Side-chain swaps in a minibinder against an unannotated Actinomycetes protein

The site posed a problem of mixed chemistry: a binder had to cover a patch of aromatic and aliphatic side chains while accommodating the acids, amides and loop backbone around it. The target was an unannotated protein from Actinomycetes, and the sequence used may represent a single domain.

Target sequence: MRRAAFTRLLAIAAPVPASMLATEVGLTEGQVEAELGRLAASGAISRDDSGAVVAAGGLAVTPARHRLLLGGHGYWTWCAFDGIGIPAALELDAVLDTRCPACGAGLRITITAGNPPAGSPVVGWLPGGPCTNVQDDFCPEANLFCTEAHRATWRQTAGDPPGTAATLYALAETGRQVWADLT

The starting design was a 71-residue minibinder that met the target mainly through its second and third helices.

Starting sequence: SRAEVRRMRREASRTLRDIRRRAPRTRAGRDLLRFLEGHFDIIMNSSSERAVSRSYGIFMFIVMYYLAFNN

This is the structural model for those sequences.
């Protein structure tokens, strides 16, 4: 179910009806509704008021904090990490637009064949606390920063939350592992 | 601190055992385990607290994100 939802969301760049997923995975609509309900409760997907899937595996077709142009389509992502990791796993060109939380500056990351810019000073944050729901517990802190200095200032101001800094290269390498099962 | 390093090593050991049991028997599952084991070796064997902490962060992040997407 998770792979089917992600693949359809990626392919059509629009809300994915539960009936389309039922057909693809060979389940009844009742079985699909039960599985989608479980996935939504865990934060693995998001659904709109009609029950269509609008986000899965960090990829969204409704507005979120990060804008991702990928494969000729416009998406949003839950975390900045998703915006680096998804193109890396797909080996596709992309543009990620986000903001540095320390200074408010817009950040534009151009990804070529799944590879972020070499030698970029941009640093990401990988939260390390407990996570029962990715969207609630993880994504609000999973941002990109202009520099390590901005990342360090942010962490101090935020009360030294647990986690680790990562280069764009490390985010891409990590993302290839995370999204391998969905692609 | 040394106490935190010992805690991270205990937690990484428990987590690696759990993910080895849960990981799918696919190429993607084997690649995930290889990547996690690389960071696990740094966690367990490095004398640098900074290197241990960084690899622990990446290791735990992947496991948490993977479990959230696959459970």
């Amino acid at each position: 179910m998770r792979r089917a939802a992600f693949t359809r969301l990626l392919a059509i760049a629009a809300p994915v009806p539960a009936s389309m997923l039922a057909t693809e995975v060979g389940l009844t609509e009742g079985q699909v509704e039960a599985e989608l309900g479980r996935l939504a409760a865990s934060g693995a997907i998001s659904r709109d008021d009609s029950g269509a899937v609008v986000a899965a595996g960090g990829l969204a077709v409704t507005p979120a904090r990060h804008r991702l142009l990928l494969g000729g389509h416009g998406y949003w992502t839950w975390c900045a990490f998703d915006g680096i990791g998804i193109p890396a796993a797909l080996e596709l060109d992309a543009v990620l637009d986000t903001r540095c939380p320390a200074c408010g500056a817009g950040l534009r990351i151009t990804i070529t064949a799944g590879n972020p810019p070499a030698g970029s000073p941009v640093v990401g944050w990988l939260p390390g606390g407990p996570c029962t729901n990715v969207q609630d517990d993880f994504c609000p802190e999973a941002n990109l920063f202009c520099t390590e200095a901005h990342r360090a200032t942010w962490r101090q101001t935020a009360g030294d939350p647990p986690g680790t800094a990562a280069t764009l290269y490390a985010l891409a390498e990590t993302g290839r592992q995370v999204w391998a099962d969905l692609t | 601190s040394r106490a935190e390093v010992r805690r991270m090593r205990r937690e990484a050991s428990r987590t690696l055992r759990d993910i080895r049991r849960r990981a799918p028997r696919t190429r993607a599952g084997r690649d995930l385990l290889r990547f996690l084991e690389g960071h696990f070796d740094i966690i367990m064997n490095s004398s640098s607290e900074r290197a241990v902490s960084r690899s622990y962060g990446i290791f735990m992040f992947i496991v948490m994100y993977y479990l959230a997407f696959n459970n």

Each variant carried one swap in the binder and was compared with the baseline, meaning the best design up to that point. All structures and all changes in binding were computed predictions, and none was confirmed by measurement.

(1) L32K replaced a leucine in helix 2 that lightly touched target Q177. The swap was predicted to make the binder bind worse, and the baseline was retained. The variant could not be placed reliably on the target, so its contacts offered no explanation. Because the leucine made so little contact, it may have served mainly to support the binder's own fold, a role less suited to a charged lysine.

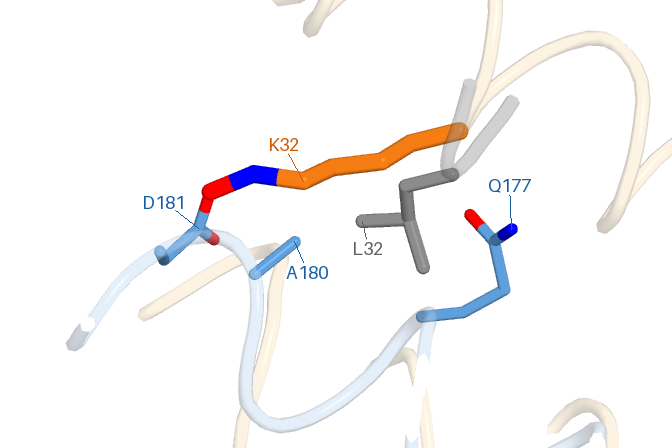
L32K, with the old side chain in gray, the new one in orange, and target Q177, A180 and D181 in blue. Here and below, any dashes link polar atoms that lie close in one sampled model; the text follows the consensus of the predictions, so the two can differ.

(2) I58N changed an isoleucine in helix 3 that grazed target L126, T164 and T174. After the swap, predicted affinity was lower, and the isoleucine was kept. No dependable model of the complex emerged. Asparagine is polar and a poor helix former, and either property could have been costly here.

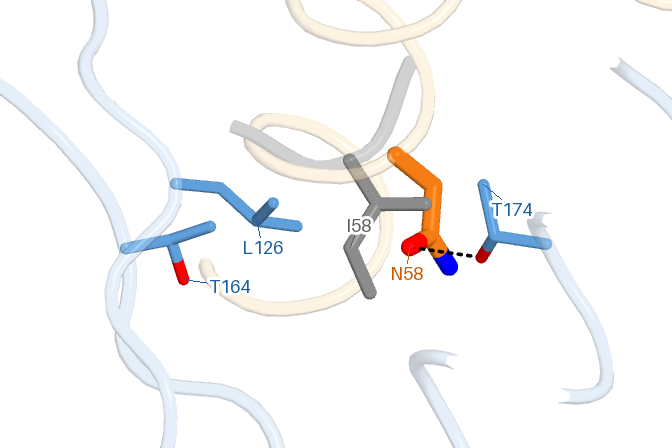
I58N, shown with target L126, T164 and T174.

(3) Y65M exchanged a helix 3 tyrosine that lay against target F81, V134, F138, V178 and W179 and hydrogen-bonded to target D82. The swap impaired predicted binding and was dropped. The bound arrangement was too uncertain to assign new contacts. Methionine is hydrophobic, but it has neither a ring to fill this pocket nor a hydroxyl to offer the aspartate, which probably accounted for the loss.

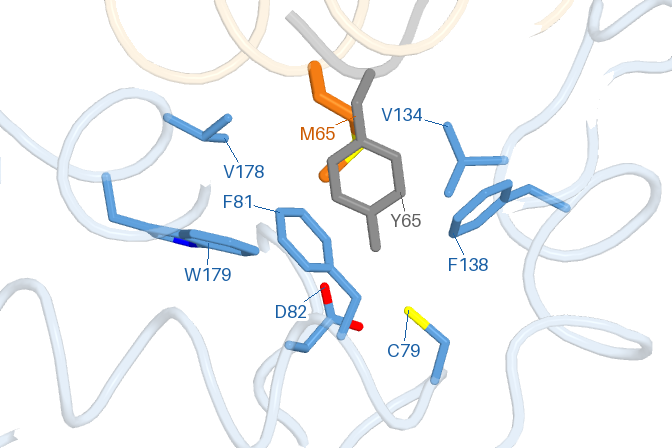
Y65M, shown with target C79, F81, D82, V134, F138, V178 and W179.

(4) M64Q replaced a helix 3 methionine in marginal contact with target P130 and C131. It greatly improved predicted affinity, and the variant became the baseline. The glutamine hydrogen-bonded to the backbone of target G129 and C131 and rested against C131 and F138, although binder Y66 lost its hydrogen bond to target D181. The likely reason for the gain was that an amide could pair with polar backbone groups in the target loop, which methionine had left unengaged.

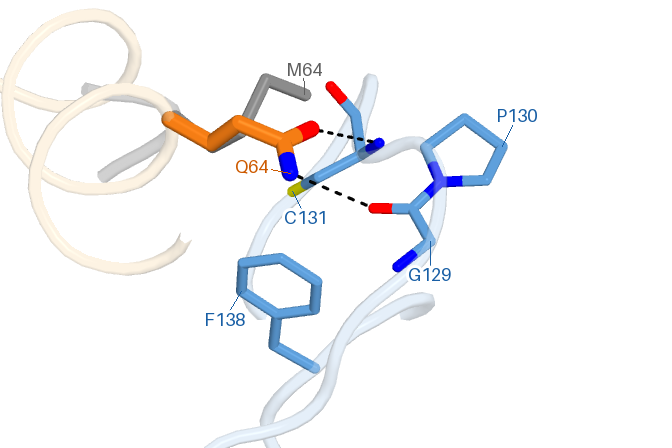
M64Q, shown with target G129, P130, C131 and F138.

(5) D31R reversed the charge of a helix 2 aspartate that only brushed target Q177. The binder was predicted to bind better, and the swap was carried forward with M64Q. The arginine lay along target Q177 and hydrogen-bonded to it, and the bond between binder Y66 and target D181 returned. Greater reach probably helped, as may the positive charge, since this target helix carried the acidic E173 and D181.

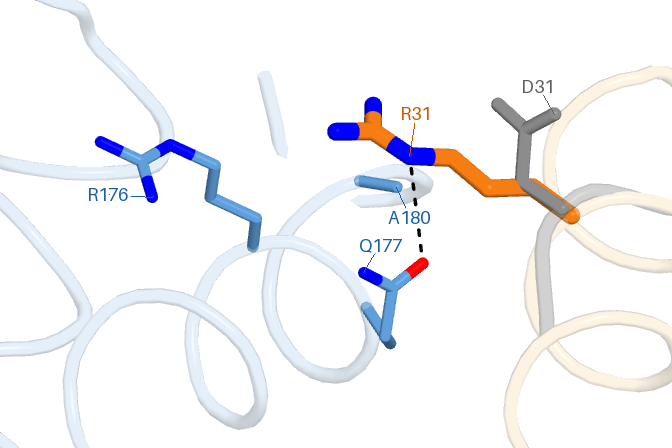
D31R, shown with target R176, Q177 and A180.

(6) F69L changed a helix 3 phenylalanine that sat against target G57, W78, V178 and W179 and whose backbone hydrogen-bonded to target R2. Computed affinity was higher after the swap, which joined the baseline. The leucine kept the same packing partners without the bond to R2. Binder Y65 gained contact with target C139 and binder A68 with target V134, while packing was lost between binder Q64 and target C131 and between binder Y65 and target F138. The smaller side chain may have let the end of the helix settle more comfortably into the hydrophobic patch.

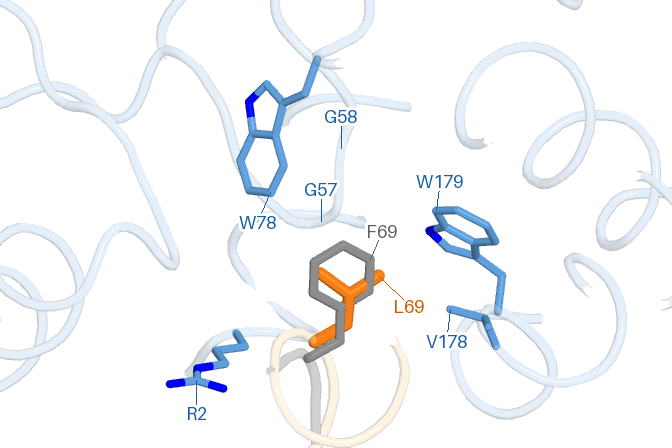
F69L, shown with target R2, G57, G58, W78, V178 and W179.

(7) F35M replaced a helix 2 phenylalanine that lay across target E173, T174 and Q177. The swap severely impaired modelled binding and was not kept. Methionine reached the same residues and binder L69 gained contact with target L182, but binder A28 lost its packing against target D181, as did binder I62 against target Q177 and V178. A broad, rigid ring may have held the helices against the target in a way that a flexible chain could not.

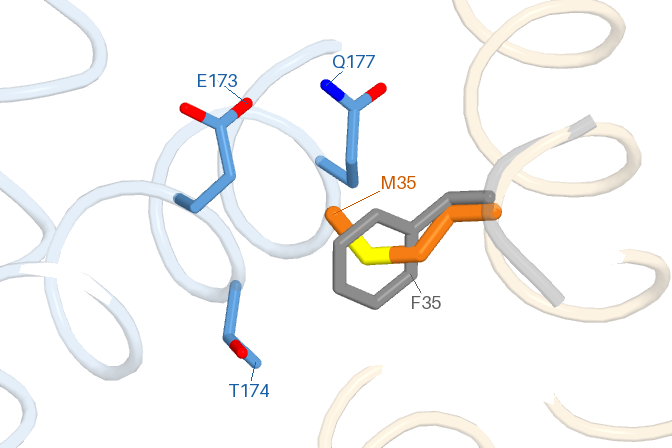
F35M, shown with target E173, T174 and Q177.

(8) G57Y added a side chain at a glycine in binder helix 3 that scarcely reached target T164. It left predicted affinity about as it was, and the baseline stood. The tyrosine packed against target G128, P162, G163 and T164, and binder L69 met target L182, while binder I62 lost its packing against target Q177 and V178. The added contact may have been too peripheral to contribute much.

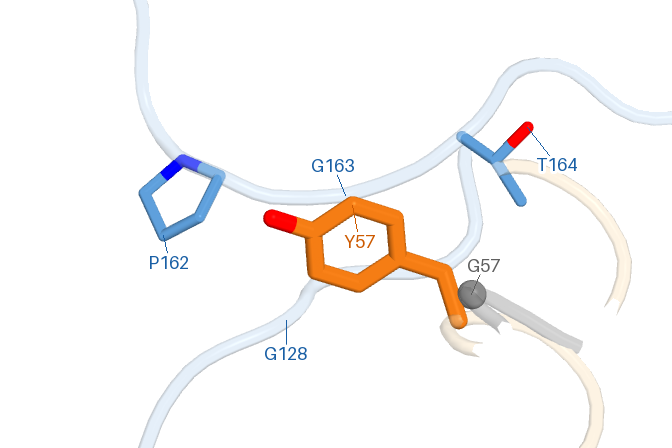
Binder G57Y, shown with target G128, P162, G163 and T164.

(9) A28L enlarged a helix 2 alanine that rested on target A180 and D181. The binder was predicted to bind far worse, so the alanine stayed. The leucine touched the same pair, but contacts shifted along helix 3. Binder Y65 and L69 lost packing against target C139 and W179, respectively, and binder Q64 regained it against target C131. Binder N70 traded a hydrogen bond to the backbone of target V178 for one to target R2. Extra bulk at a point of close approach probably pushed the binder out of its preferred seating.

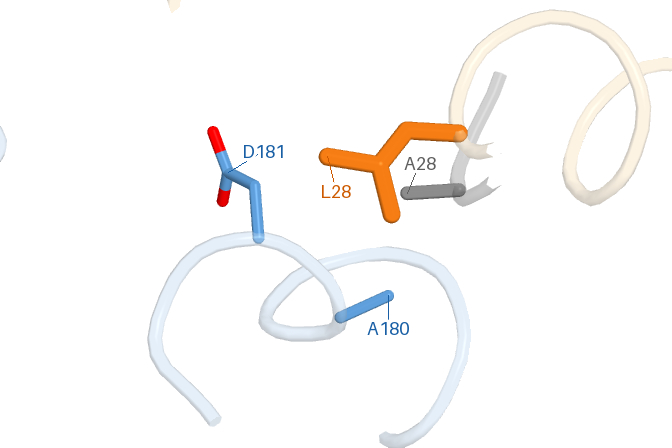
A28L, shown with target A180 and D181.

(10) G57F replaced the same binder glycine as in variant 8, which made only faint contact with target T164. After the swap, predicted affinity was essentially the same, and the glycine was retained. Like tyrosine, the phenylalanine lay against target G128, P162, G163 and T164. Binder Q64, Y66 and L69 also gained packing against target C131, V178 and L182, respectively. The contacts did not explain the lack of benefit, although the two aromatic variants together suggested a position that tolerated a ring without rewarding it.

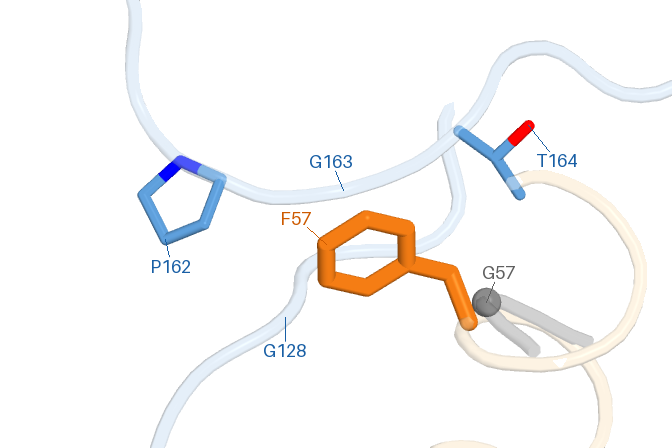
Binder G57F, shown with target G128, P162, G163 and T164.

(11) I62Q exchanged a helix 3 isoleucine that was seated against target T174, Q177 and V178. The swap sharply impaired predicted binding and was discarded. The glutamine only skimmed those residues. Binder F61 gained contact with target T174, but binder A28, Y65 and A68 lost packing against target D181, C139 and V134, respectively. The longer, more flexible side chain probably fitted poorly between the helices and disturbed the surrounding interface.

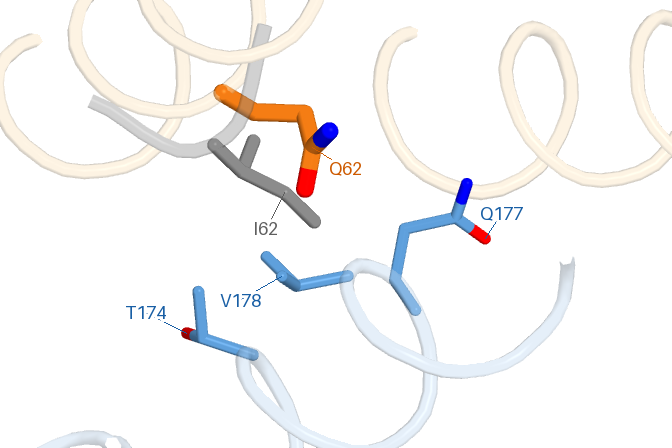
I62Q, shown with target T174, Q177 and V178.

(12) I62T changed the same isoleucine, still in contact with target T174, Q177 and V178. It improved predicted affinity and was taken into the baseline. The threonine itself packed only against target T174, but binder F61, Y66 and L69 gained contact with target T174, V178 and L182, respectively. Threonine keeps the β-branched shape of isoleucine in a smaller volume, which may have let its neighbors close in. Since glutamine and threonine are both polar, size and shape seemed to matter more here than polarity.

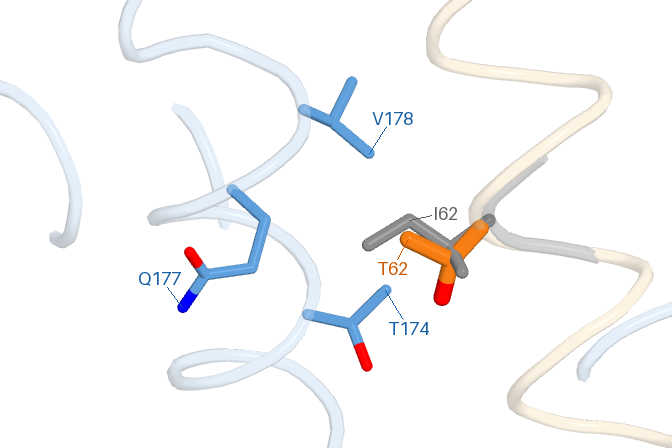
I62T, shown with target T174, Q177 and V178.

(13) R54M removed the charge of a helix 3 arginine that grazed target T164 and A165. The binder was predicted to bind much as before, and the arginine was kept. The methionine made the same slight contacts, suggesting that this position lay too near the edge of the interface for either side chain to matter much.

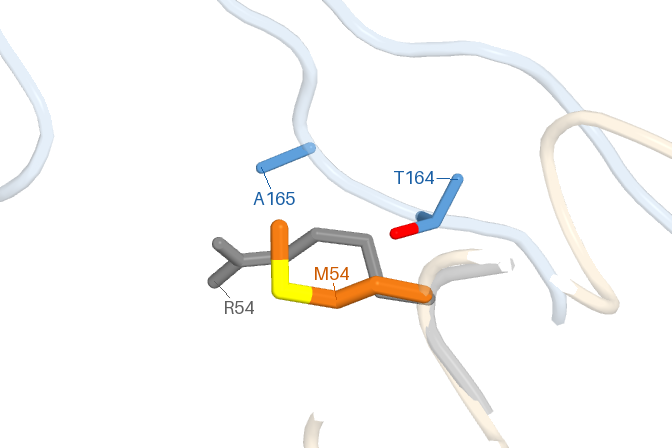
R54M, shown with target T164 and A165.

(14) Y65L replaced the tyrosine that now packed against target F81, V134, C139, V178 and W179 and still hydrogen-bonded to target D82. Modelled affinity was lower after the swap, and the baseline was unchanged. The leucine retained target F81, V134 and V178 but lost C139, W179 and the bond to D82. Binder Y66 and A68 also lost packing against target V178 and V134, respectively. Together with Y65M, this implied that hydrophobicity alone was insufficient, although neither variant separated the role of the ring from that of the hydroxyl.

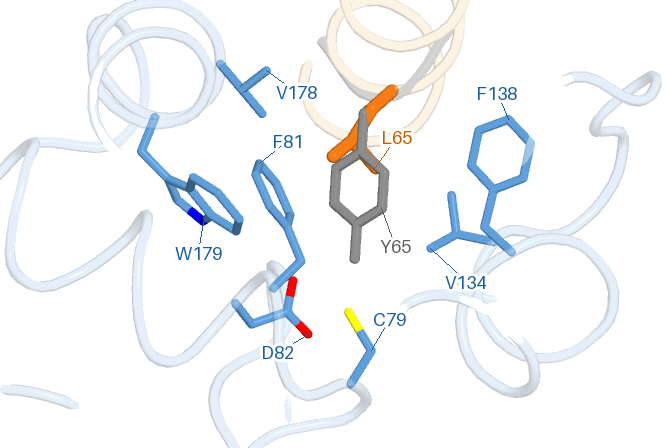
Y65L, shown with target C79, F81, D82, V134, F138, V178 and W179.

(15) F35R put an arginine in place of the phenylalanine spanning target E173, T174 and Q177. It weakened predicted affinity and was not adopted. The arginine packed only against target Q177 and formed no salt bridge with E173. As with methionine, a flexible chain appeared to be a poor substitute for the flat ring, even beside polar target residues.

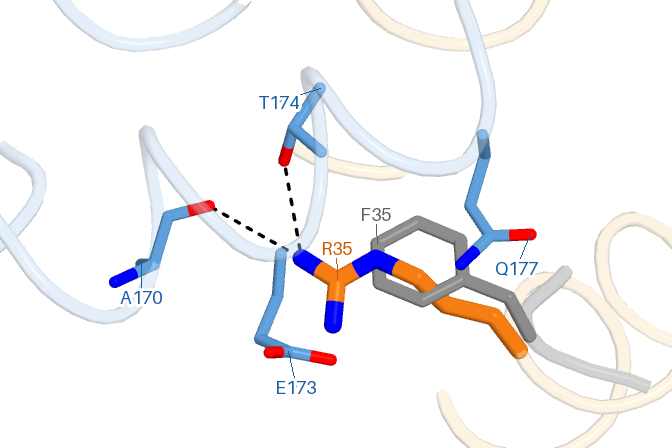
F35R, shown with target A170, E173, T174 and Q177.

The best design overall was variant 12, which carried D31R+I62T+M64Q+F69L. It was predicted to bind far better than the starting design, and its interface was modelled with confidence.

Final sequence: SRAEVRRMRREASRTLRDIRRRAPRTRAGRRLLRFLEGHFDIIMNSSSERAVSRSYGIFMFTVQYYLALNN

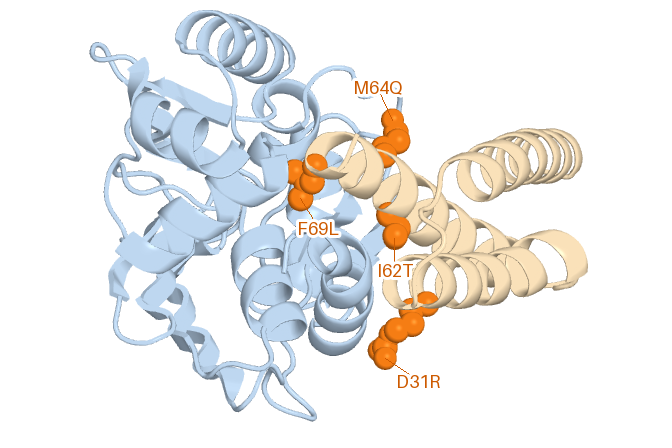
The whole final complex, with the target in pale blue, the binder in pale orange and the side chains that differ from the start as orange spheres.

The predictions favored a binder whose third helix covered the target's hydrophobic patch. Binder F61 lay over target F81, L126 and F138, tyrosine at 65 filled the central pocket while bonding to target D82, and leucine was preferred to phenylalanine at 69. Around this core, they favored polar side chains that could reach a partner: glutamine at 64 for the backbone of target G129 and C131, which gave the largest predicted gain, and arginine at 31 for target Q177. Binder Y66, which like F61 was never varied, added a hydrogen bond to target D181. Along the target helix running from E173 to D181, the preferred binder residues were a small alanine at 28, an aromatic phenylalanine at 35 and a compact threonine at 62.

The predictions argued against added bulk at binder position 28, a long amide at 62, loss of the aromatic residues at 35 and 65, and lysine at 32 or asparagine at 58 in place of hydrophobic side chains. A ring at binder position 57 or a methionine at 54 was tolerated but brought no expected gain in binding.